# Editing a minibinder against UPF0102 protein ENN72_02145

The target is UPF0102 protein ENN72_02145 from a Bacillota bacterium.

Target sequence: MSSNREIGAHAENKAAEYLKQKGYHILEQNFRTPLGEIDIIAKNKRDIVFCEVKYRKGVKAPSLEMINKDKQKKIIKAAYAYIKKNEHKWKKPYDFRFDALGLSDREVIHIEGAFYEC

Starting minibinder: QKAEYEIELDGDPSEAVKEFMLIIALYLQDLILKDSSNFDPSDPSQYEFDGEDNDGTIYTVQPSKDGNYVTFIIKASNDDFSDTLTFRFRLPQ

Predicted structure:
Amino acid sequence: MSSNREIGAHAENKAAEYLKQKGYHILEQNFRTPLGEIDIIAKNKRDIVFCEVKYRKGVKAPSLEMINKDKQKKIIKAAYAYIKKNEHKWKKPYDFRFDALGLSDREVIHIEGAFYEC
Amino acid sequence: QKAEYEIELDGDPSEAVKEFMLIIALYLQDLILKDSSNFDPSDPSQYEFDGEDNDGTIYTVQPSKDGNYVTFIIKASNDDFSDTLTFRFRLPQ
């Protein structure tokens, strides 16, 4: 039986593969900064998407209320850090979106725009 | 449009450490300039940094205010080094 860390890493890799299959390019996995952490950062033609990944063992993916406000604040801070670090490299403007991916053994639920910066 | 600030570096930080110190300062400046009436340097919740970078470097912020000037002393440290960025800006009237 895998450890909780190994299970989390497996779930994040599945989430990254799901996003690739939906046409996203993966920019970062496990982006850690002093301001916070983001599980997956991906892009398509218009958006850079900051994804939180949740895994629940069993058939059903985690519910829609899986990201509390304190976690949302940390993800927003980490997104700020990513943008400031990388914006000079971008040749066009991007929109930014915060998504949630809930995974179980059987399904993936992708919530686009799960929360936004206030 | 673009907020003005002054910085001083003390130490010889790597490029990554310099970037994070500056990013922290810019984040806090943007936050304060958005709503300066609630800035309180004694309230640590305004400066919530509970993460470290992948190299184990820990970042701390010591804010102060003198009249309309705000100063952040941002320290990046681990067992091998300690670097400081001093970031100062003026609040609008």

All structures and outcomes here were predicted by a model, and none was measured experimentally.

## The binder's central loop and first helix

Design 1 made the edits G51N and E52V in the starting binder, the current lead. Both original loop residues grazed target T33 and P34, and E52 also brushed target R32. The pair was predicted to be strongly deleterious. No reliable pose emerged, perhaps because this loop needed glycine's flexibility or glutamate's charge.

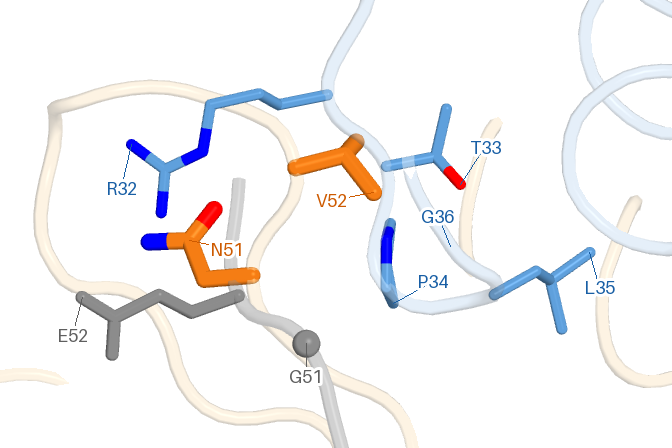
G51N and E52V overlaid on the earlier pose near target R32 to G36, with old side chains gray, new ones orange and target residues blue. Throughout, dashed lines are the polar contacts of just the one model drawn; some don't hold up in repeat predictions, and the text doesn't count them.

Design 2 combined E19D, at a helix residue that grazed target K85, with F49W, at a loop residue resting on target L35. It was predicted to bind more weakly. W49 still lay against L35, while D19 had no lasting contact, possibly because aspartate was too short.

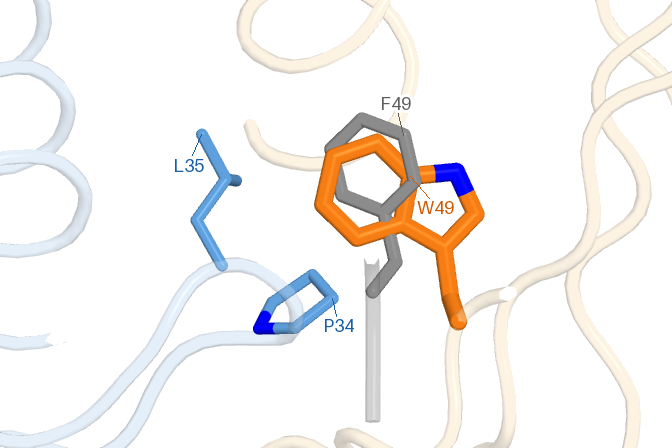
F49W beside target P34 and L35.

In design 3, E19K reversed the charge near target K85, and I24K replaced a helix residue packed against target P34 and L35. Much weaker binding was predicted. The model found no dependable pose; like charges may have repelled, and a nonpolar patch would probably suit lysine poorly.

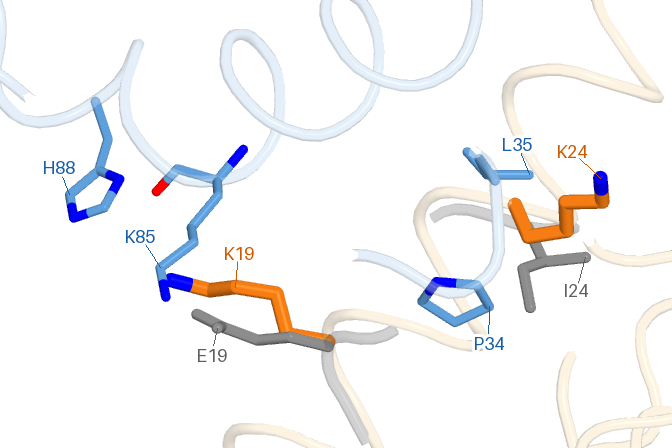
E19K and I24K overlaid on the earlier pose near target P34, L35, K85 and H88.

Design 4 paired I23V with Y59H. Helix residue I23 had nestled against target Y80, A81, K84 and K85, and strand residue Y59 against target P34. These edits were predicted to be highly deleterious. The pose became uncertain, plausibly because both smaller side chains offered less nonpolar surface.

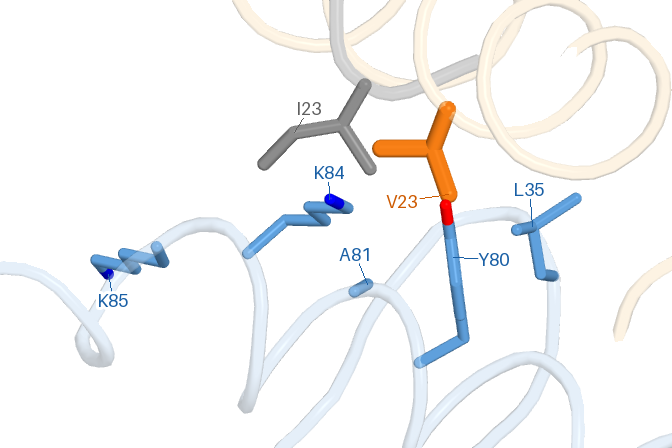
I23V among target L35, Y80, A81, K84 and K85.

Design 5 carried Y27F and E52S. On the binder's helix, Y27 had packed against target L35, K77 and Y80, while E52 skimmed target R32 to P34. The variant was predicted to bind far more weakly. Without a trustworthy pose, the loss of tyrosine's hydroxyl could not be distinguished from the loss of glutamate.

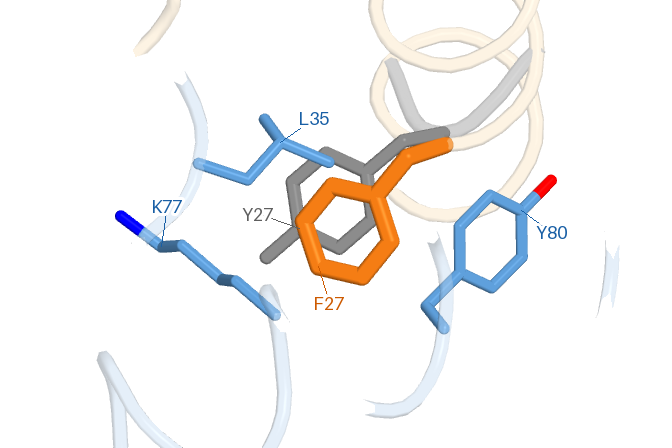
Y27F overlaid on the earlier pose near target L35, K77 and Y80.

## Around target N30 to L35, and beyond

Design 6 introduced F49L and N54Q at loop residues that leaned on target L35 and R32, respectively. The combination was predicted to be neutral and was not kept. L49 only brushed target P34 and L35, but Q54 stayed on R32 and hydrogen-bonded to the target's N30 backbone. Binder D50 also gained a backbone hydrogen bond with P34, so gains and losses may have cancelled.

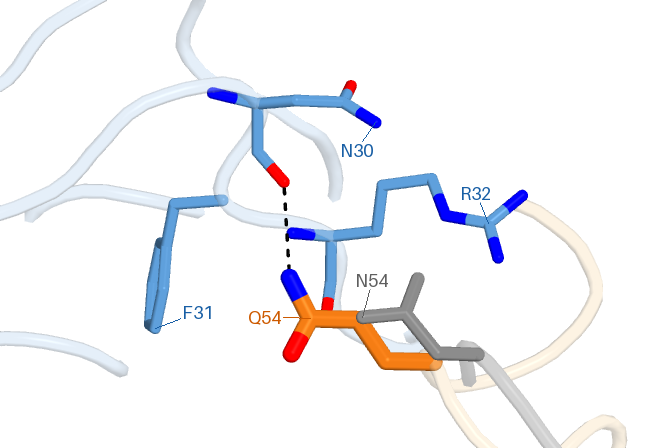
N54Q beside target N30, F31 and R32.

Design 7 made a single edit, F20W, where the helix met target T33 and P34. It was predicted to bind more tightly and became the current lead. W20 kept those partners, and binder D53 now settled against P34. The larger ring probably covered this patch more fully.

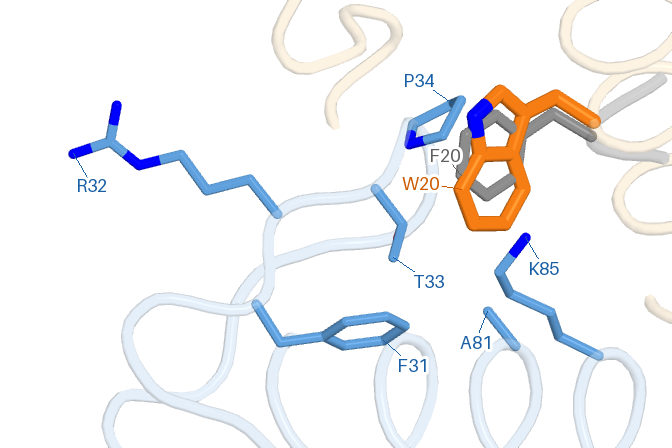
F20W near target F31 to P34, A81 and K85.

Design 8 tested Q1S at the binder's N-terminus, which had no stable target contact. The predicted effect was neutral, so Q1 stayed. Serine was equally unengaged, and new packing between binder D30 and target Y80 brought no evident advantage.

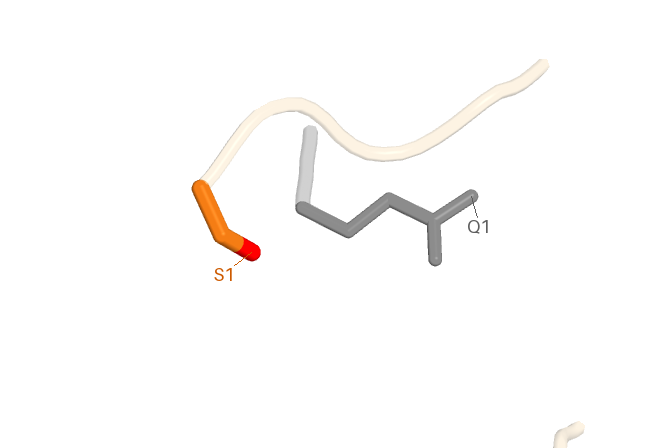
Q1S, with the old binder overlaid on the new pose and no target residue nearby.

Design 9 joined N54Q, at the residue lying against target R32, with Y69T, at a strand position without lasting target contact. The pair was predicted to be beneficial, and both edits entered the current lead. Neither new residue held a steady contact, leaving the gain unexplained.

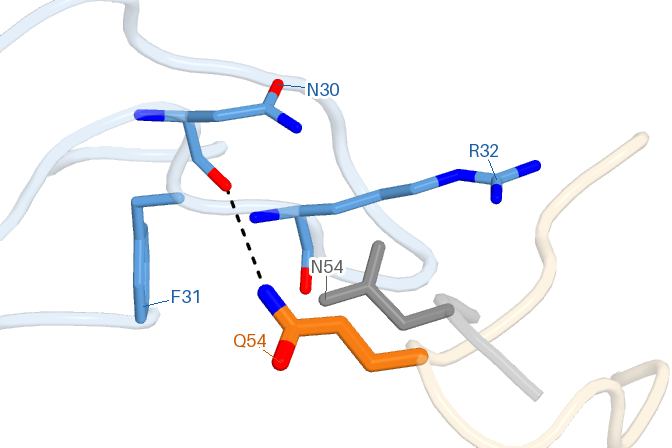
N54Q near target N30, F31 and R32.

Design 10 combined E19D with the reversal Q54N. In the current lead, E19 formed a salt bridge with target K85, while Q54 had no persistent partner. The prediction was for much weaker binding. N54 packed on target R32 and hydrogen-bonded to the N30 and R32 backbone, and binder W20 reached target F31. However, D19 lost the bridge and binder D53 left target P34, losses that may have outweighed the gains.

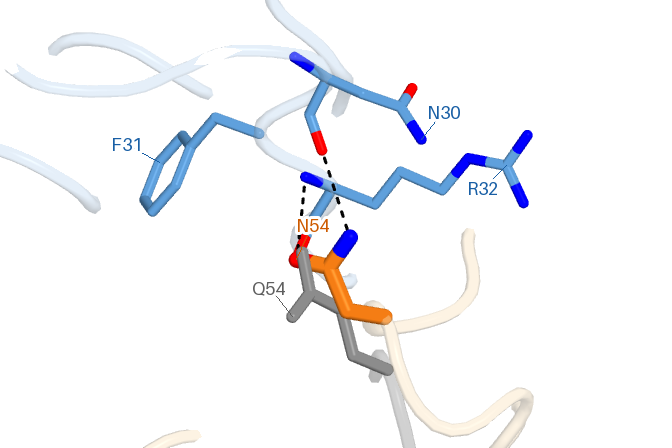
Q54N beside target N30, F31 and R32.

## The binder loop facing the target's helix

Design 11 brought together F49D and D50L. F49 had rested on target L35, and D50, originally salt-bridged to target K74, no longer had a stable contact. This variant was predicted to bind more tightly and took over as the current lead. D49 formed salt bridges with target K74 and K77, plus a backbone hydrogen bond to K74, while L50 grazed target P34 and L35. Shifting the acid along the loop probably placed it better for the lysines, although neither edit was tested alone.

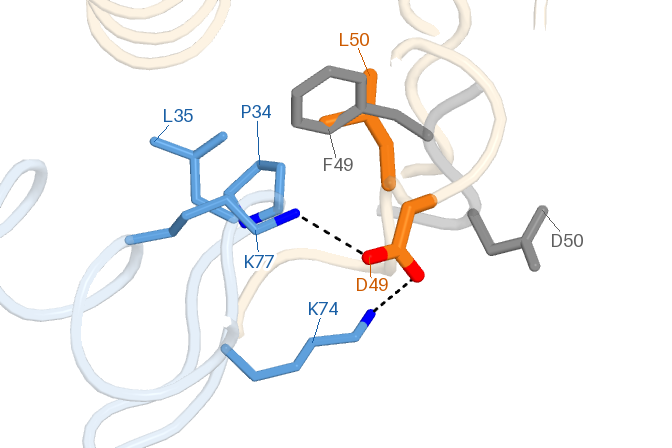
F49D and D50L near target P34, L35, K74 and K77.

Design 12 added Q46E at a loop position with no steady partner. The edit was predicted to be neutral and was dropped. E46 did form a salt bridge with target K73, but exposed ion pairs often contribute little because water competes for both charges.

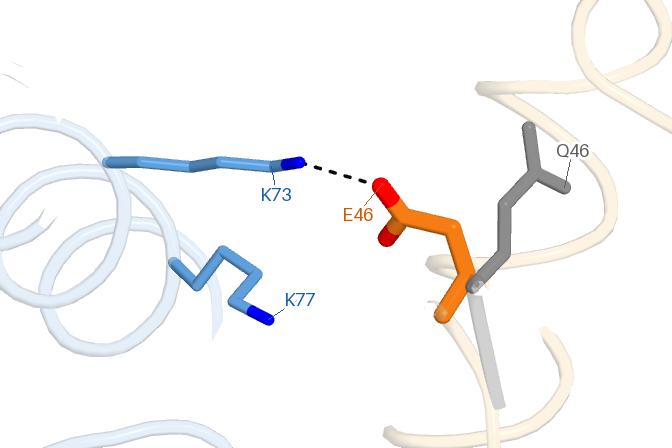
Q46E near target K73 and K77.

In design 13, L50Y and E52I replaced residues that lightly touched target P34 and L35, and target R32 to P34, respectively. Together they were predicted to be severely deleterious. Y50 and binder I23 gained packing on L35, but I52 no longer reached R32, and binder Q54 lost the packing it had regained there. Every design that replaced E52 fared badly, suggesting a role for its charge near the arginine, though each carried another edit.

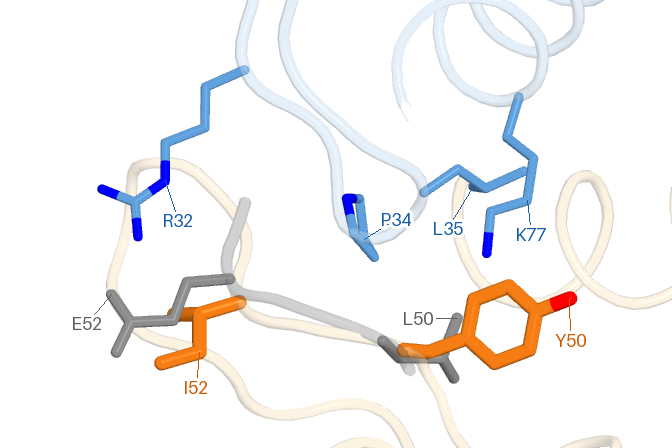
L50Y and E52I near target R32, P34, L35 and K77.

## The first helix and outlying positions

Design 14 made only E19Y, replacing the glutamate paired with target K85. It was predicted to bind far more weakly. Y19 packed against K85 and hydrogen-bonded to the backbone of target A81 and K85, while binder I23 lost its K85 contact. The new interactions apparently could not make up for the lost salt bridge and packing.

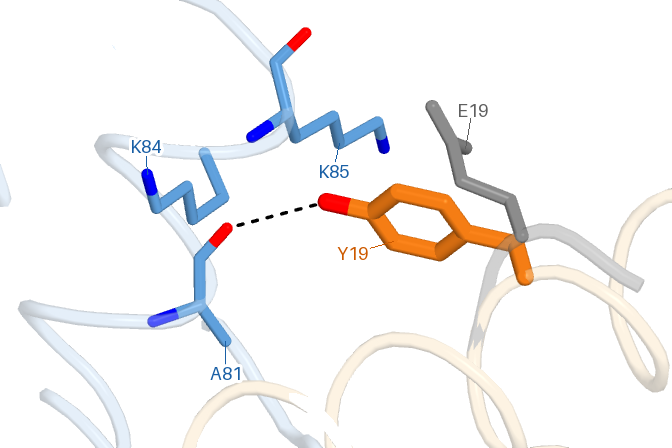
E19Y beside target A81, K84 and K85.

Design 15 revisited Q46E alongside the binder strand edit K75I; neither original residue steadily touched the target. The outcome was predicted to be neutral, and the current lead stood. Neither replacement engaged the target, suggesting that the earlier E46 salt bridge was fragile.

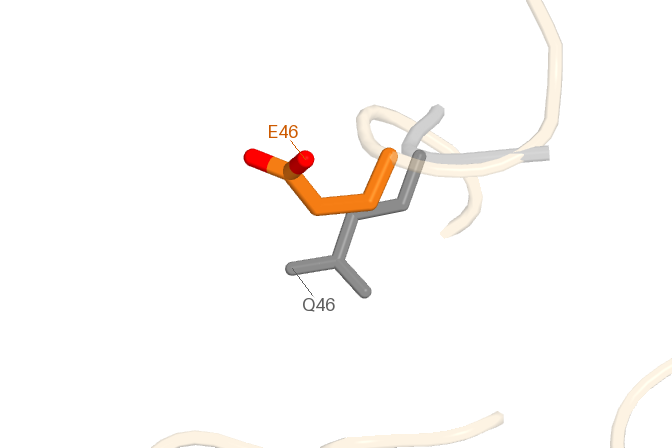
Q46E, with no target residue close enough to draw.

Design 16 applied I23M and Y59R to the residues packed against the target's helix at Y80 to K85 and against target P34, respectively. A strongly deleterious effect was predicted. As in design 4, no reliable pose remained. One or both sites probably needed the original shape, but the two were only ever edited together.

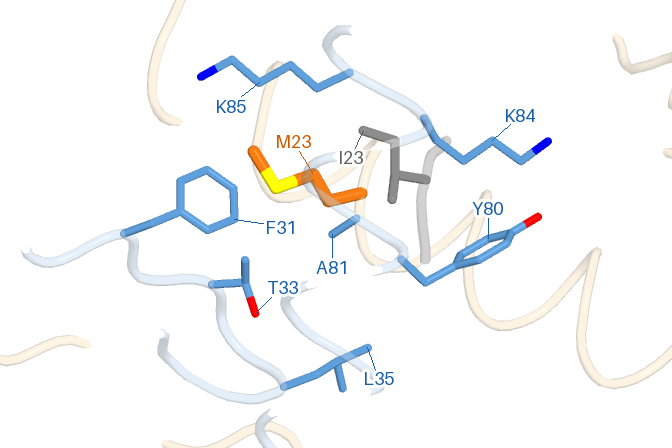
I23M among target F31, T33, L35, Y80, A81, K84 and K85.

Design 17 placed A16E at a helix position without a lasting target contact. Predicted binding was essentially unchanged, and the edit was set aside. E16 found no partner, although binder W20 gained packing against target K85.

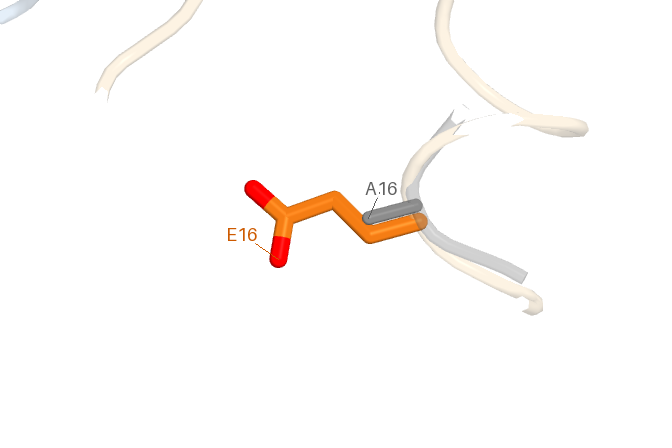
A16E, with no target residue within drawing range.

## The assembled interface

The best overall was design 11, carrying F20W, F49D, D50L, N54Q and Y69T. It was predicted to bind much more tightly than the starting binder, with a confidently modelled interface.

Final sequence: QKAEYEIELDGDPSEAVKEWMLIIALYLQDLILKDSSNFDPSDPSQYEDLGEDQDGTIYTVQPSKDGNTVTFIIKASNDDFSDTLTFRFRLPQ

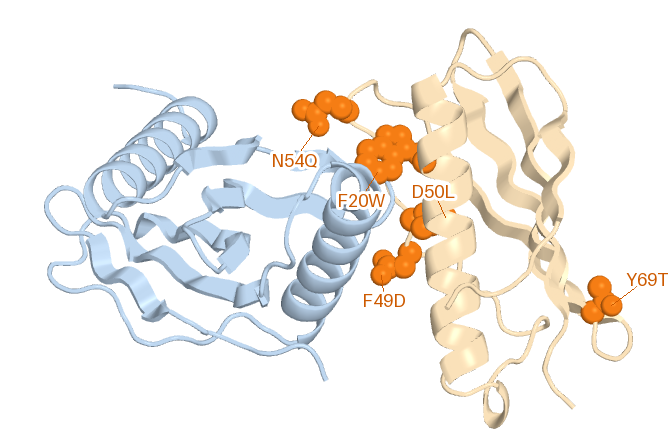
The whole final complex, with the target pale blue, the binder pale orange and side chains that differ from the start as orange spheres.

The predictions favored nonpolar cover for target P34, L35 and the helix around Y80. On the binder, that meant tryptophan at 20, isoleucines at 23 and 24, and tyrosines at 27 and 59, with only W20 supported by an edit made alone. Binder L26, Y27 and D30 added hydrogen bonds to target Y80.

Around this core, the predictions favored well-placed acids: glutamate at binder position 19 for target K85, and aspartate at 49 for target K74 and K77. The binder's loop also contributed G51, whose backbone bonded to target P34, D53 against the same proline, and Q54 along target N30 and R32.

The modelled outcomes argued against shortening, reversing or removing the acid at 19. More tentatively, they discouraged replacing G51 or E52, and putting smaller or charged residues in the nonpolar core. Outlying edits at binder positions 1, 16, 46 and 75 offered no predicted gain, even when a salt bridge appeared.